# A nanobody on the helical face of a carrier domain

The surface this nanobody covers is a mostly helical patch on a carrier domain-containing protein from Actinomycetes. Exposed hydrophobic side chains lie there beside a serine and several acidic residues.

Target: MMSAQSPEAIIQAHWCDVLGVEEALPEDGFFELGGHSLLAIELLERIESELGIEIPADVLFVEGTLSAVLNAAGKAMAQ

Starting nanobody: QVQLVESGGGLVQPGRSLRLSCAASGYTGEIIYMAWYRQAPGKQRELVASILSNGRTRYADSVKGRFTISRDNGKNTVYLQMNSLKPEDTAVYYCNVEGGQYWGQGTQVTVSS

This is the structural model for those sequences.
């Protein structure tokens, strides 16, 4: 029986897959790890589709860290 | 070298309108994220509106229904149509392109009798 992944684990998996990296650390910056604008949109779409939430684009484009994305997702899910 | 030029600010009476524009030059490639932020004296900078290249927009609750963000395909220019202006809209308005380090110098909007 497959257990449900936590929202954090789901986000971390998409982050790693989109960026082509093996690990997702809270202080990591999406663009510093080689991300770009189209990948940023793809990441947000994957997270929003799987979790049924909306993450403001400024979270990734302006703040840019994994922790910012995780915090925004947590807020959106608490609604 | 990327340069952002904001224009359209000014002093207006409550209930009037202003249109801000911000032109980005020196940027190569497609600009995906464009936004307007504002900062009033003694307050933190806050998002006013953002628009993605695919047309997806987002607005602060305080401006929904009064402000409209738009962009001109091909000119790398973002606009903010500000209708029904209120004194609490008084702030310096900043253009942001692609997040991070590209911010304009700001344009002052003052709504007062």
């Amino acid at each position: 029986m497959m257990s449900a992944q936590s929202p954090e684990a789901i986000i971390q998996a998409h982050w790693c897959d989109v960026l082509g990296v093996e690990e997702a650390l809270p202080e990591d910056g999406f663009f510093e790890l080689g991300g770009h604008s189209l990948l940023a949109i793809e990441l947000l779409e994957r997270i929003e589709s799987e979790l049924g939430i909306e993450i403001p684009a400024d979270v990734l484009f302006v703040e840019g860290t994994l922790s910012a994305v995780l915090n925004a997702a947590g807020k959106a899910m608490a609604q | 070298q990327v340069q952002l030029v904001e224009s359209g600010g000014g002093l207006v009476q409550p209930g009037r309108s202003l249109r801000l524009s911000c032109a980005a030059s020196g940027y190569t490639g497609e600009i995906i994220y464009m936004a307007w932020y504002r900062q009033a004296p003694g307050k933190q900078r806050e998002l006013v509106a953002s628009i993605l290249s695919n047309g997806r927009t987002r607005y602060a609750d305080s401006v929904k229904g009064r402000f409209t963000i738009s962009r001109d395909n091909g000119k790398n220019t973002v606009y903010l149509q500000m209708n029904s202006l209120k004194p609490e809209d008084t702030a310096v308005y900043y253009c942001n392109v692609e997040g991070g380090q590209y911010w304009g110098q700001g344009t002052q909007v003052t709504v007062s009798s």

Every structure here is modeled, and every verdict on binding is a prediction drawn from the modeled interface, not a measurement. Numbering runs sequentially along each chain, without an antibody scheme. Substitutions are always in the nanobody, and each variant is built on and compared with the running best, initially the starting design.

## CDR1 and the hydrophobic patch

The first variant is I32->L, at a CDR1 residue that rests against the target's S37, I41 and F61. It is a far poorer predicted binder. The model finds no reliable binding pose, which suggests that the site depends on isoleucine's branching near the backbone as well as its hydrophobicity.

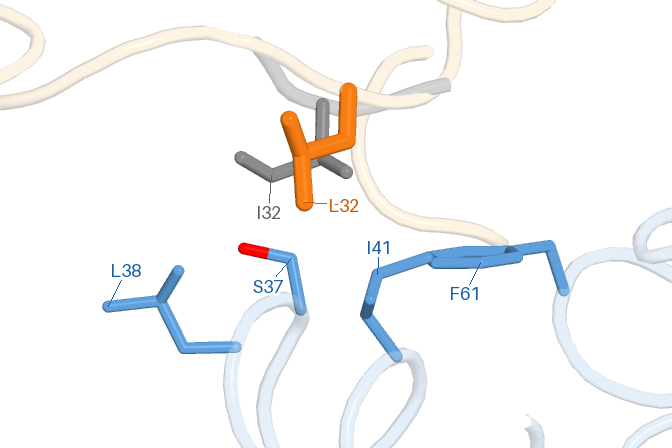
I32->L near target S37, L38, I41 and F61, with the old side chain gray, the new one orange and target residues blue. Throughout, dashed lines are the polar contacts of just the one model drawn; some don't hold up in repeat predictions, and the text doesn't count them.

I32->L + Y33->N repeats that substitution and replaces the tyrosine covering the target's A57, D58, F61 and V62. The pair is expected to reduce affinity sharply. Placement is again uncertain. Asparagine offers little nonpolar surface, but the leucine alone could account for the loss.

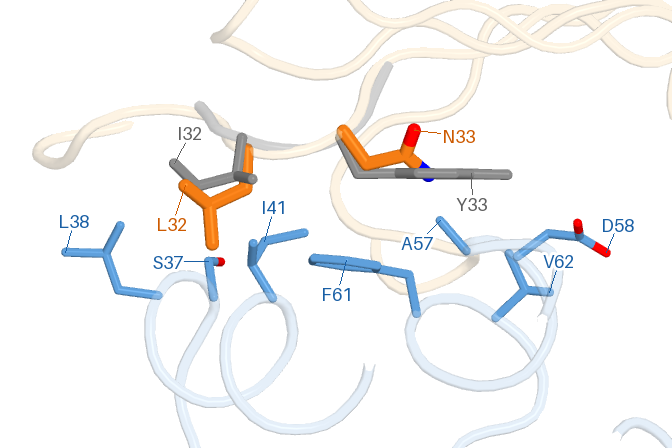
I32->L + Y33->N overlaid on the earlier pose, near target S37, I41, D58, F61 and V62.

## CDR3 and CDR1 around target S37 and F61

In N96->W + E98->S, the CDR3 asparagine only grazes the target's V62, while the glutamate hydrogen-bonds to target S37. The result is a much poorer predicted binder, with no dependable pose. Crowding by tryptophan or loss of the carboxylate could be responsible.

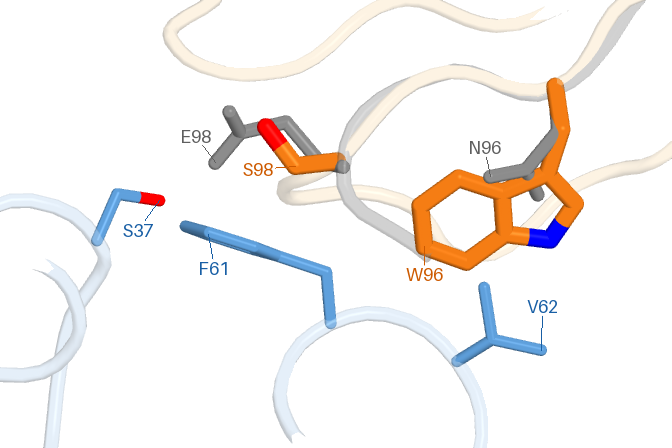
N96->W + E98->S with target S37, F61 and V62.

G99->I + G100->L replaces two CDR3 glycines. G99 brushes the target's F61 and V62, and G100 forms a backbone-to-backbone hydrogen bond with F61. Affinity is expected to fall steeply. The complex is not convincingly modeled, perhaps because the loop needs glycine's flexibility or small size to approach the helix.

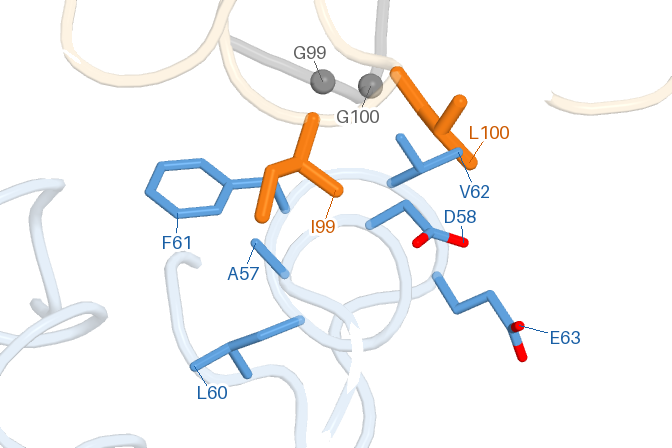
G99->I + G100->L overlaid on the earlier pose, near target L60, F61, V62 and E63.

Y33->W + E98->D enlarges the ring lying over target A57, D58, F61 and V62, and shortens the acid bonded to target S37. This variant is expected to enhance affinity and becomes the running best. W33 hydrogen-bonds to target D58 while still covering F61 and V62, and D98 sits against S37. Nanobody S50 also gains a hydrogen bond to D58, and I32 trades target F61 for L38. The nanobody's R56 loses a salt bridge to target E48, and G100 loses its backbone bond. An indole plausibly suits this spot because it combines a broad nonpolar face with an NH donor, though the two substitutions cannot be credited separately.

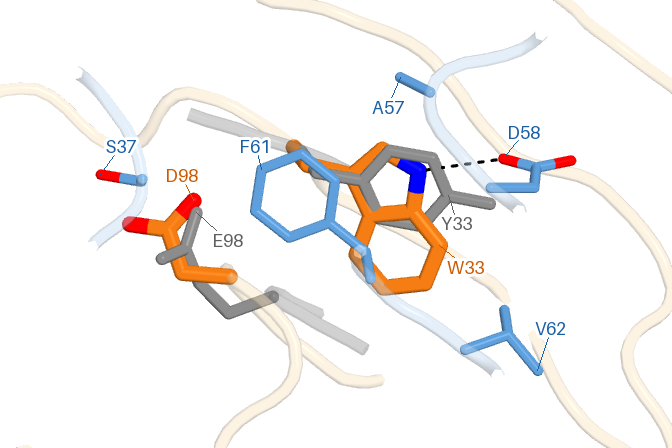
Y33->W + E98->D with target S37, A57, D58, F61 and V62.

## Contacts around target D58, E54 and S37

R58->K + D98->A alters a CDR2 arginine that lies on the target's P56 and forms a salt bridge with its D58, along with the aspartate at target S37. It is a far poorer predicted binder. No trustworthy pose emerges. Lysine keeps the charge, so the lost carboxylate is a suspect, but either change may contribute.

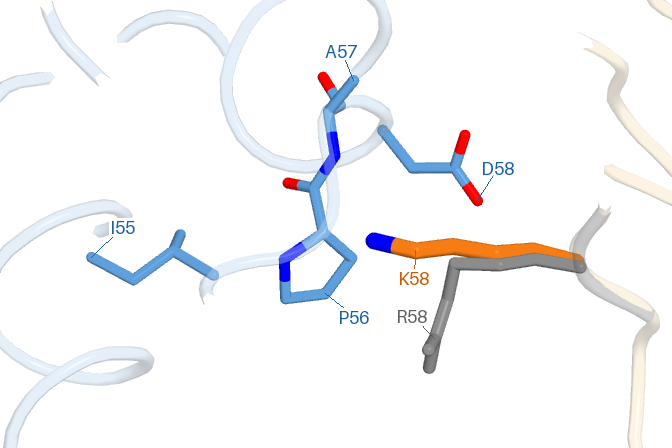
R58->K overlaid on the earlier pose, near target P56, A57 and D58.

S50->G + R56->D replaces the serine bonded to target D58 and the arginine paired with target E54. A large reduction in affinity is expected. Neither new residue holds a steady contact, and W33 now touches D58 without hydrogen-bonding to it. Removing a donor and placing an acid near E54 both probably run against this negatively charged surface.

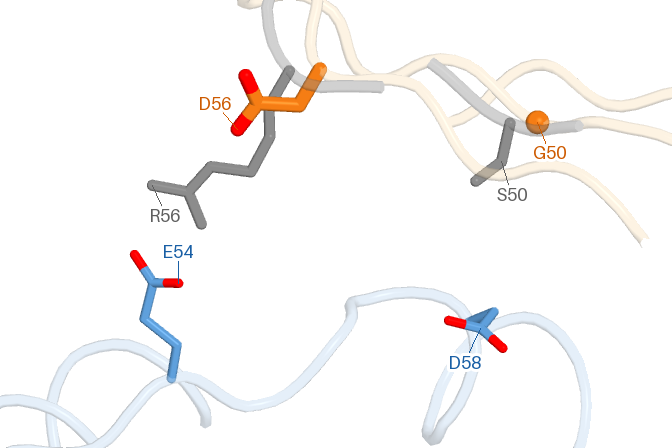
S50->G + R56->D with target E54 and D58.

D98->V changes only the aspartate resting on target S37. Predicted binding is much poorer, and the model cannot settle on a pose. Valine has no side-chain hydrogen-bond acceptor, which the serine hydroxyl may need.

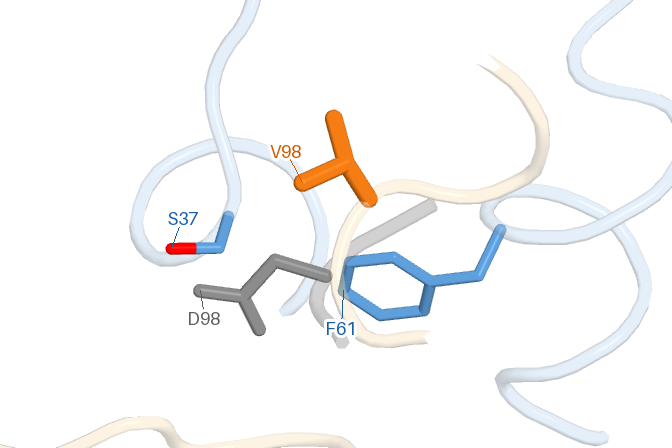
D98->V overlaid on the earlier pose, near target S37 and F61.

W33->R exchanges the indole that bonds to target D58 and covers F61 and V62. This is expected to reduce affinity greatly. No credible pose remains. Arginine could in principle pair with D58, but charge apparently cannot replace an aromatic face on the hydrophobic patch.

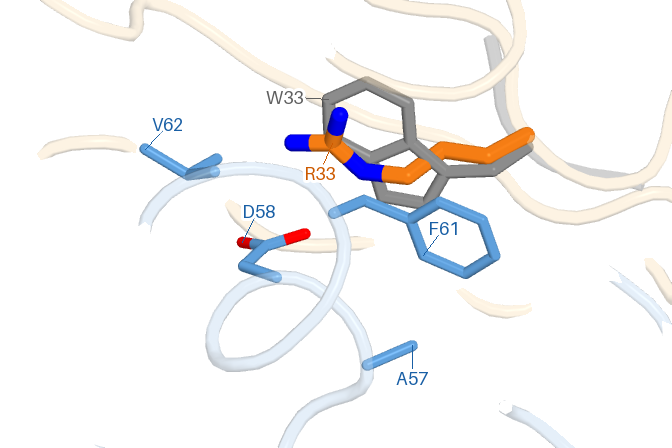
W33->R overlaid on the earlier pose, near target A57, D58, F61 and V62.

L52->W + R58->I involves the CDR2 leucine against target A57 and the arginine at target P56 and D58. The variant is a much poorer predicted binder, with an uncertain placement. Tryptophan may be too bulky, and isoleucine offers D58 no polar partner.

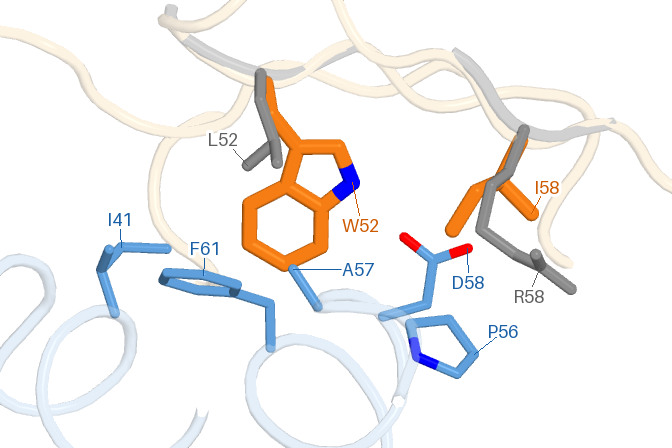
L52->W + R58->I overlaid on the earlier pose, near target I41, P56, A57 and D58.

R58->P + D98->E replaces the same arginine and restores the original glutamate beside target S37. The expected reduction in affinity is large, and the pose is unreliable. Since the starting design accommodates glutamate, proline is the likelier cause: it cannot donate a hydrogen bond and may distort the strand.

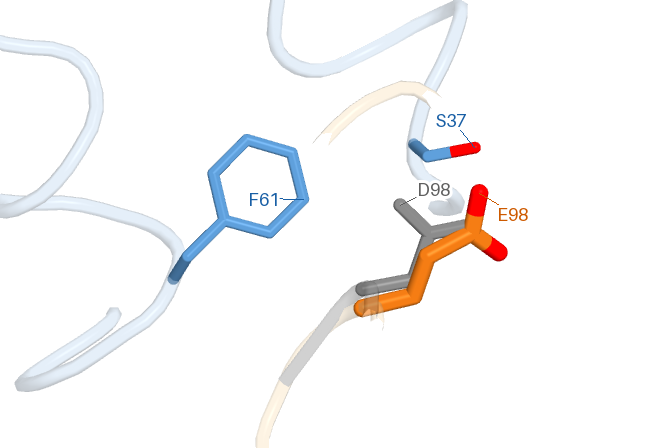
D98->E overlaid on the earlier pose, near target S37 and F61.

D98->T puts a hydroxyl in place of the carboxylate touching target S37. It makes a far poorer predicted binder. The model gives no firm pose, so polarity alone seems insufficient. Together with the valine result, this points to a need for an acid or a dislike of branching near the backbone.

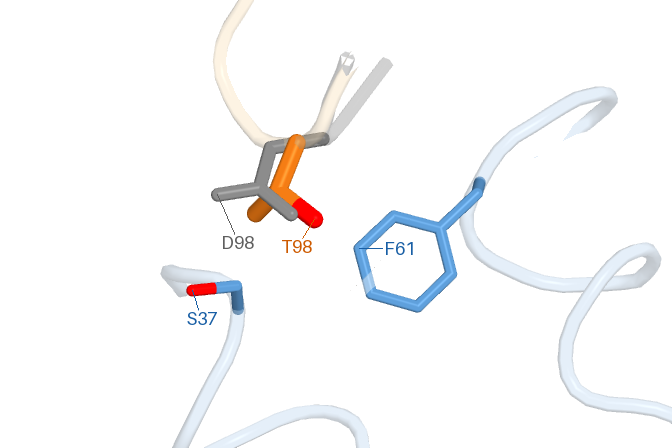
D98->T overlaid on the earlier pose, near target S37 and F61.

W33->L + L52->I changes the indole at target D58, F61 and V62 and the leucine at target A57. These substitutions are expected to reduce affinity substantially. The binding mode is unresolved. Leucine at 33 lacks both the ring and the donor, although the reshaped side chain at 52 may share the blame.

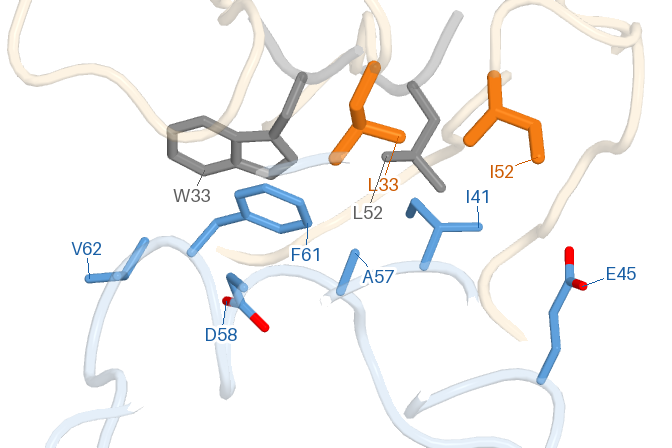
W33->L + L52->I with target I41, A57, D58, F61 and V62.

W33->N swaps that indole, with its hold on target D58, F61 and V62, for a small amide. Here the predicted binder is much poorer, and no convincing complex forms. Asparagine can donate a hydrogen bond, so the missing size and nonpolar surface probably matter most.

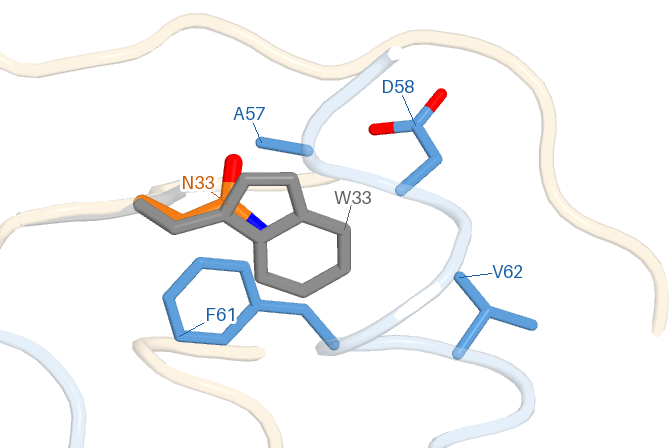
W33->N overlaid on the earlier pose, near target A57, D58, F61 and V62.

## CDR2 along the acidic edge

T57->A + R58->N combines a position with no steady target contact and the arginine that meets target P56 and D58. It is a better predicted binder and takes over as the running best. Nanobody A57 still makes no steady contact, while N58 hydrogen-bonds to target D58. W33 adds packing against D58, L52 reaches target I41, and R56 regains its salt bridge to E48. A compact neutral donor may fit beside D58 more easily than arginine, though an indirect effect of the alanine cannot be excluded.

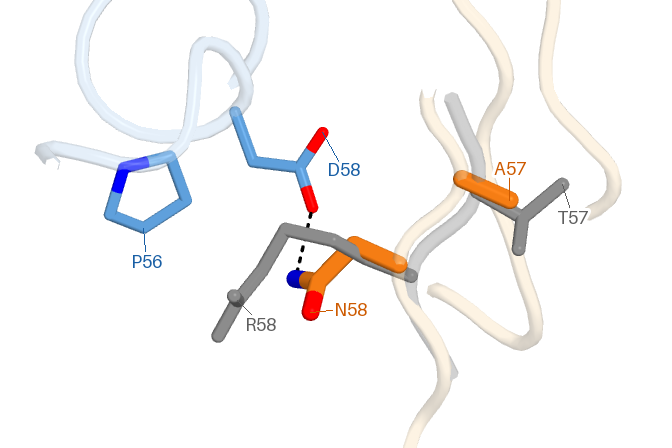
T57->A + R58->N with target P56 and D58.

R56->K replaces an arginine that now pairs with target E48 and hydrogen-bonds to the backbone of target I55. The substitution is expected to enhance affinity, and it is carried forward. K56 forms a salt bridge with target E54, and framework L47 meets target V62, while the packing of W33 on D58 and of L52 on I41 disappears. The positive charge still suits the acidic edge, but these mixed changes do not clearly explain lysine's advantage.

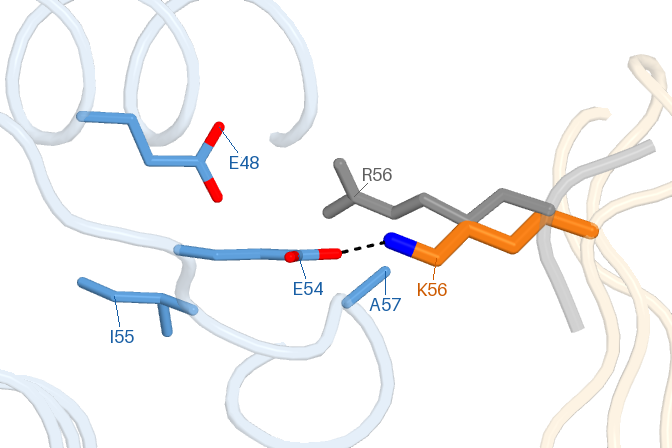
R56->K with target E48, E54, I55 and A57.

S50->G, on its own, removes the hydroxyl bonded to target D58. Affinity is expected to drop sharply. Glycine makes no steady contact, and W33 again slips from hydrogen-bonding with D58 to merely touching it. The serine thus appears to supply one bond and help align another.

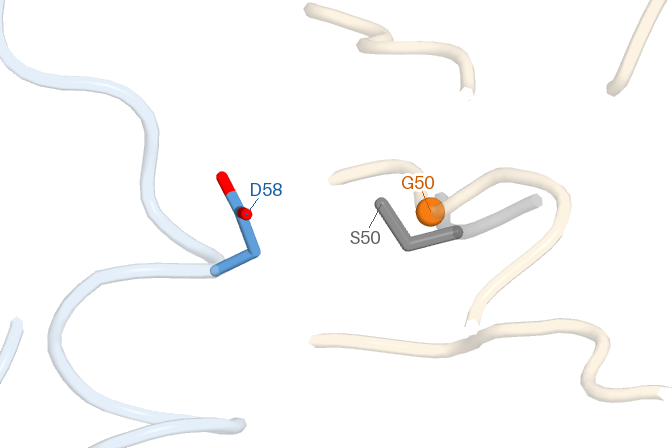
S50->G with target D58.

## What the target wants from a binder

The overall best design carries Y33->W + R56->K + T57->A + R58->N + E98->D. It is a far better predicted binder than the starting nanobody, and its interface is modeled with confidence.

Final nanobody: QVQLVESGGGLVQPGRSLRLSCAASGYTGEIIWMAWYRQAPGKQRELVASILSNGKANYADSVKGRFTISRDNGKNTVYLQMNSLKPEDTAVYYCNVDGGQYWGQGTQVTVSS

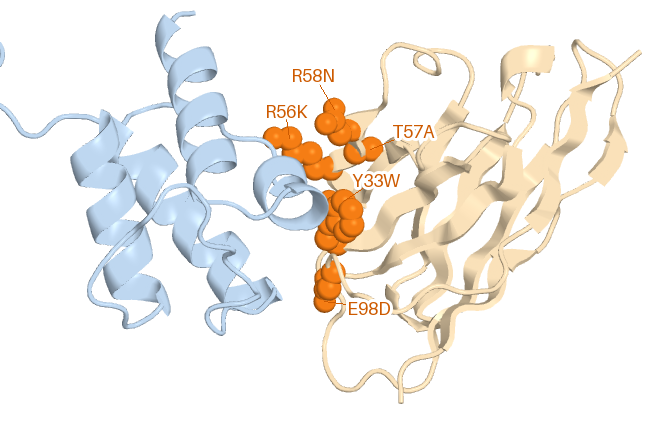
The whole final complex, with the target pale blue, the nanobody pale orange and side chains that differ from the start as orange spheres.

The predictions favor a set of hydrogen-bond donors around the target's D58, supplied by nanobody W33, S50 and N58. They also favor closely fitted nonpolar cover: a large aromatic at 33 over target F61 and V62, and isoleucine at 32 against target S37, L38 and I41. Nanobody L52 on target A57 and L47 on target D58 and V62 complete that cover. At the margins, the models prefer a positive residue at 56, best as lysine facing target E54, and an acid at 98, where aspartate hydrogen-bonds to target S37.

The predictions argue against leucine at 32, nonaromatic residues at 33, glycine at 50, and valine or threonine at 98. With less certainty, because they were tried only in pairs, they also discourage an acid at 56, tryptophan at 52 or 96, isoleucine or proline at 58, and bulky replacements for the glycines at 99 and 100.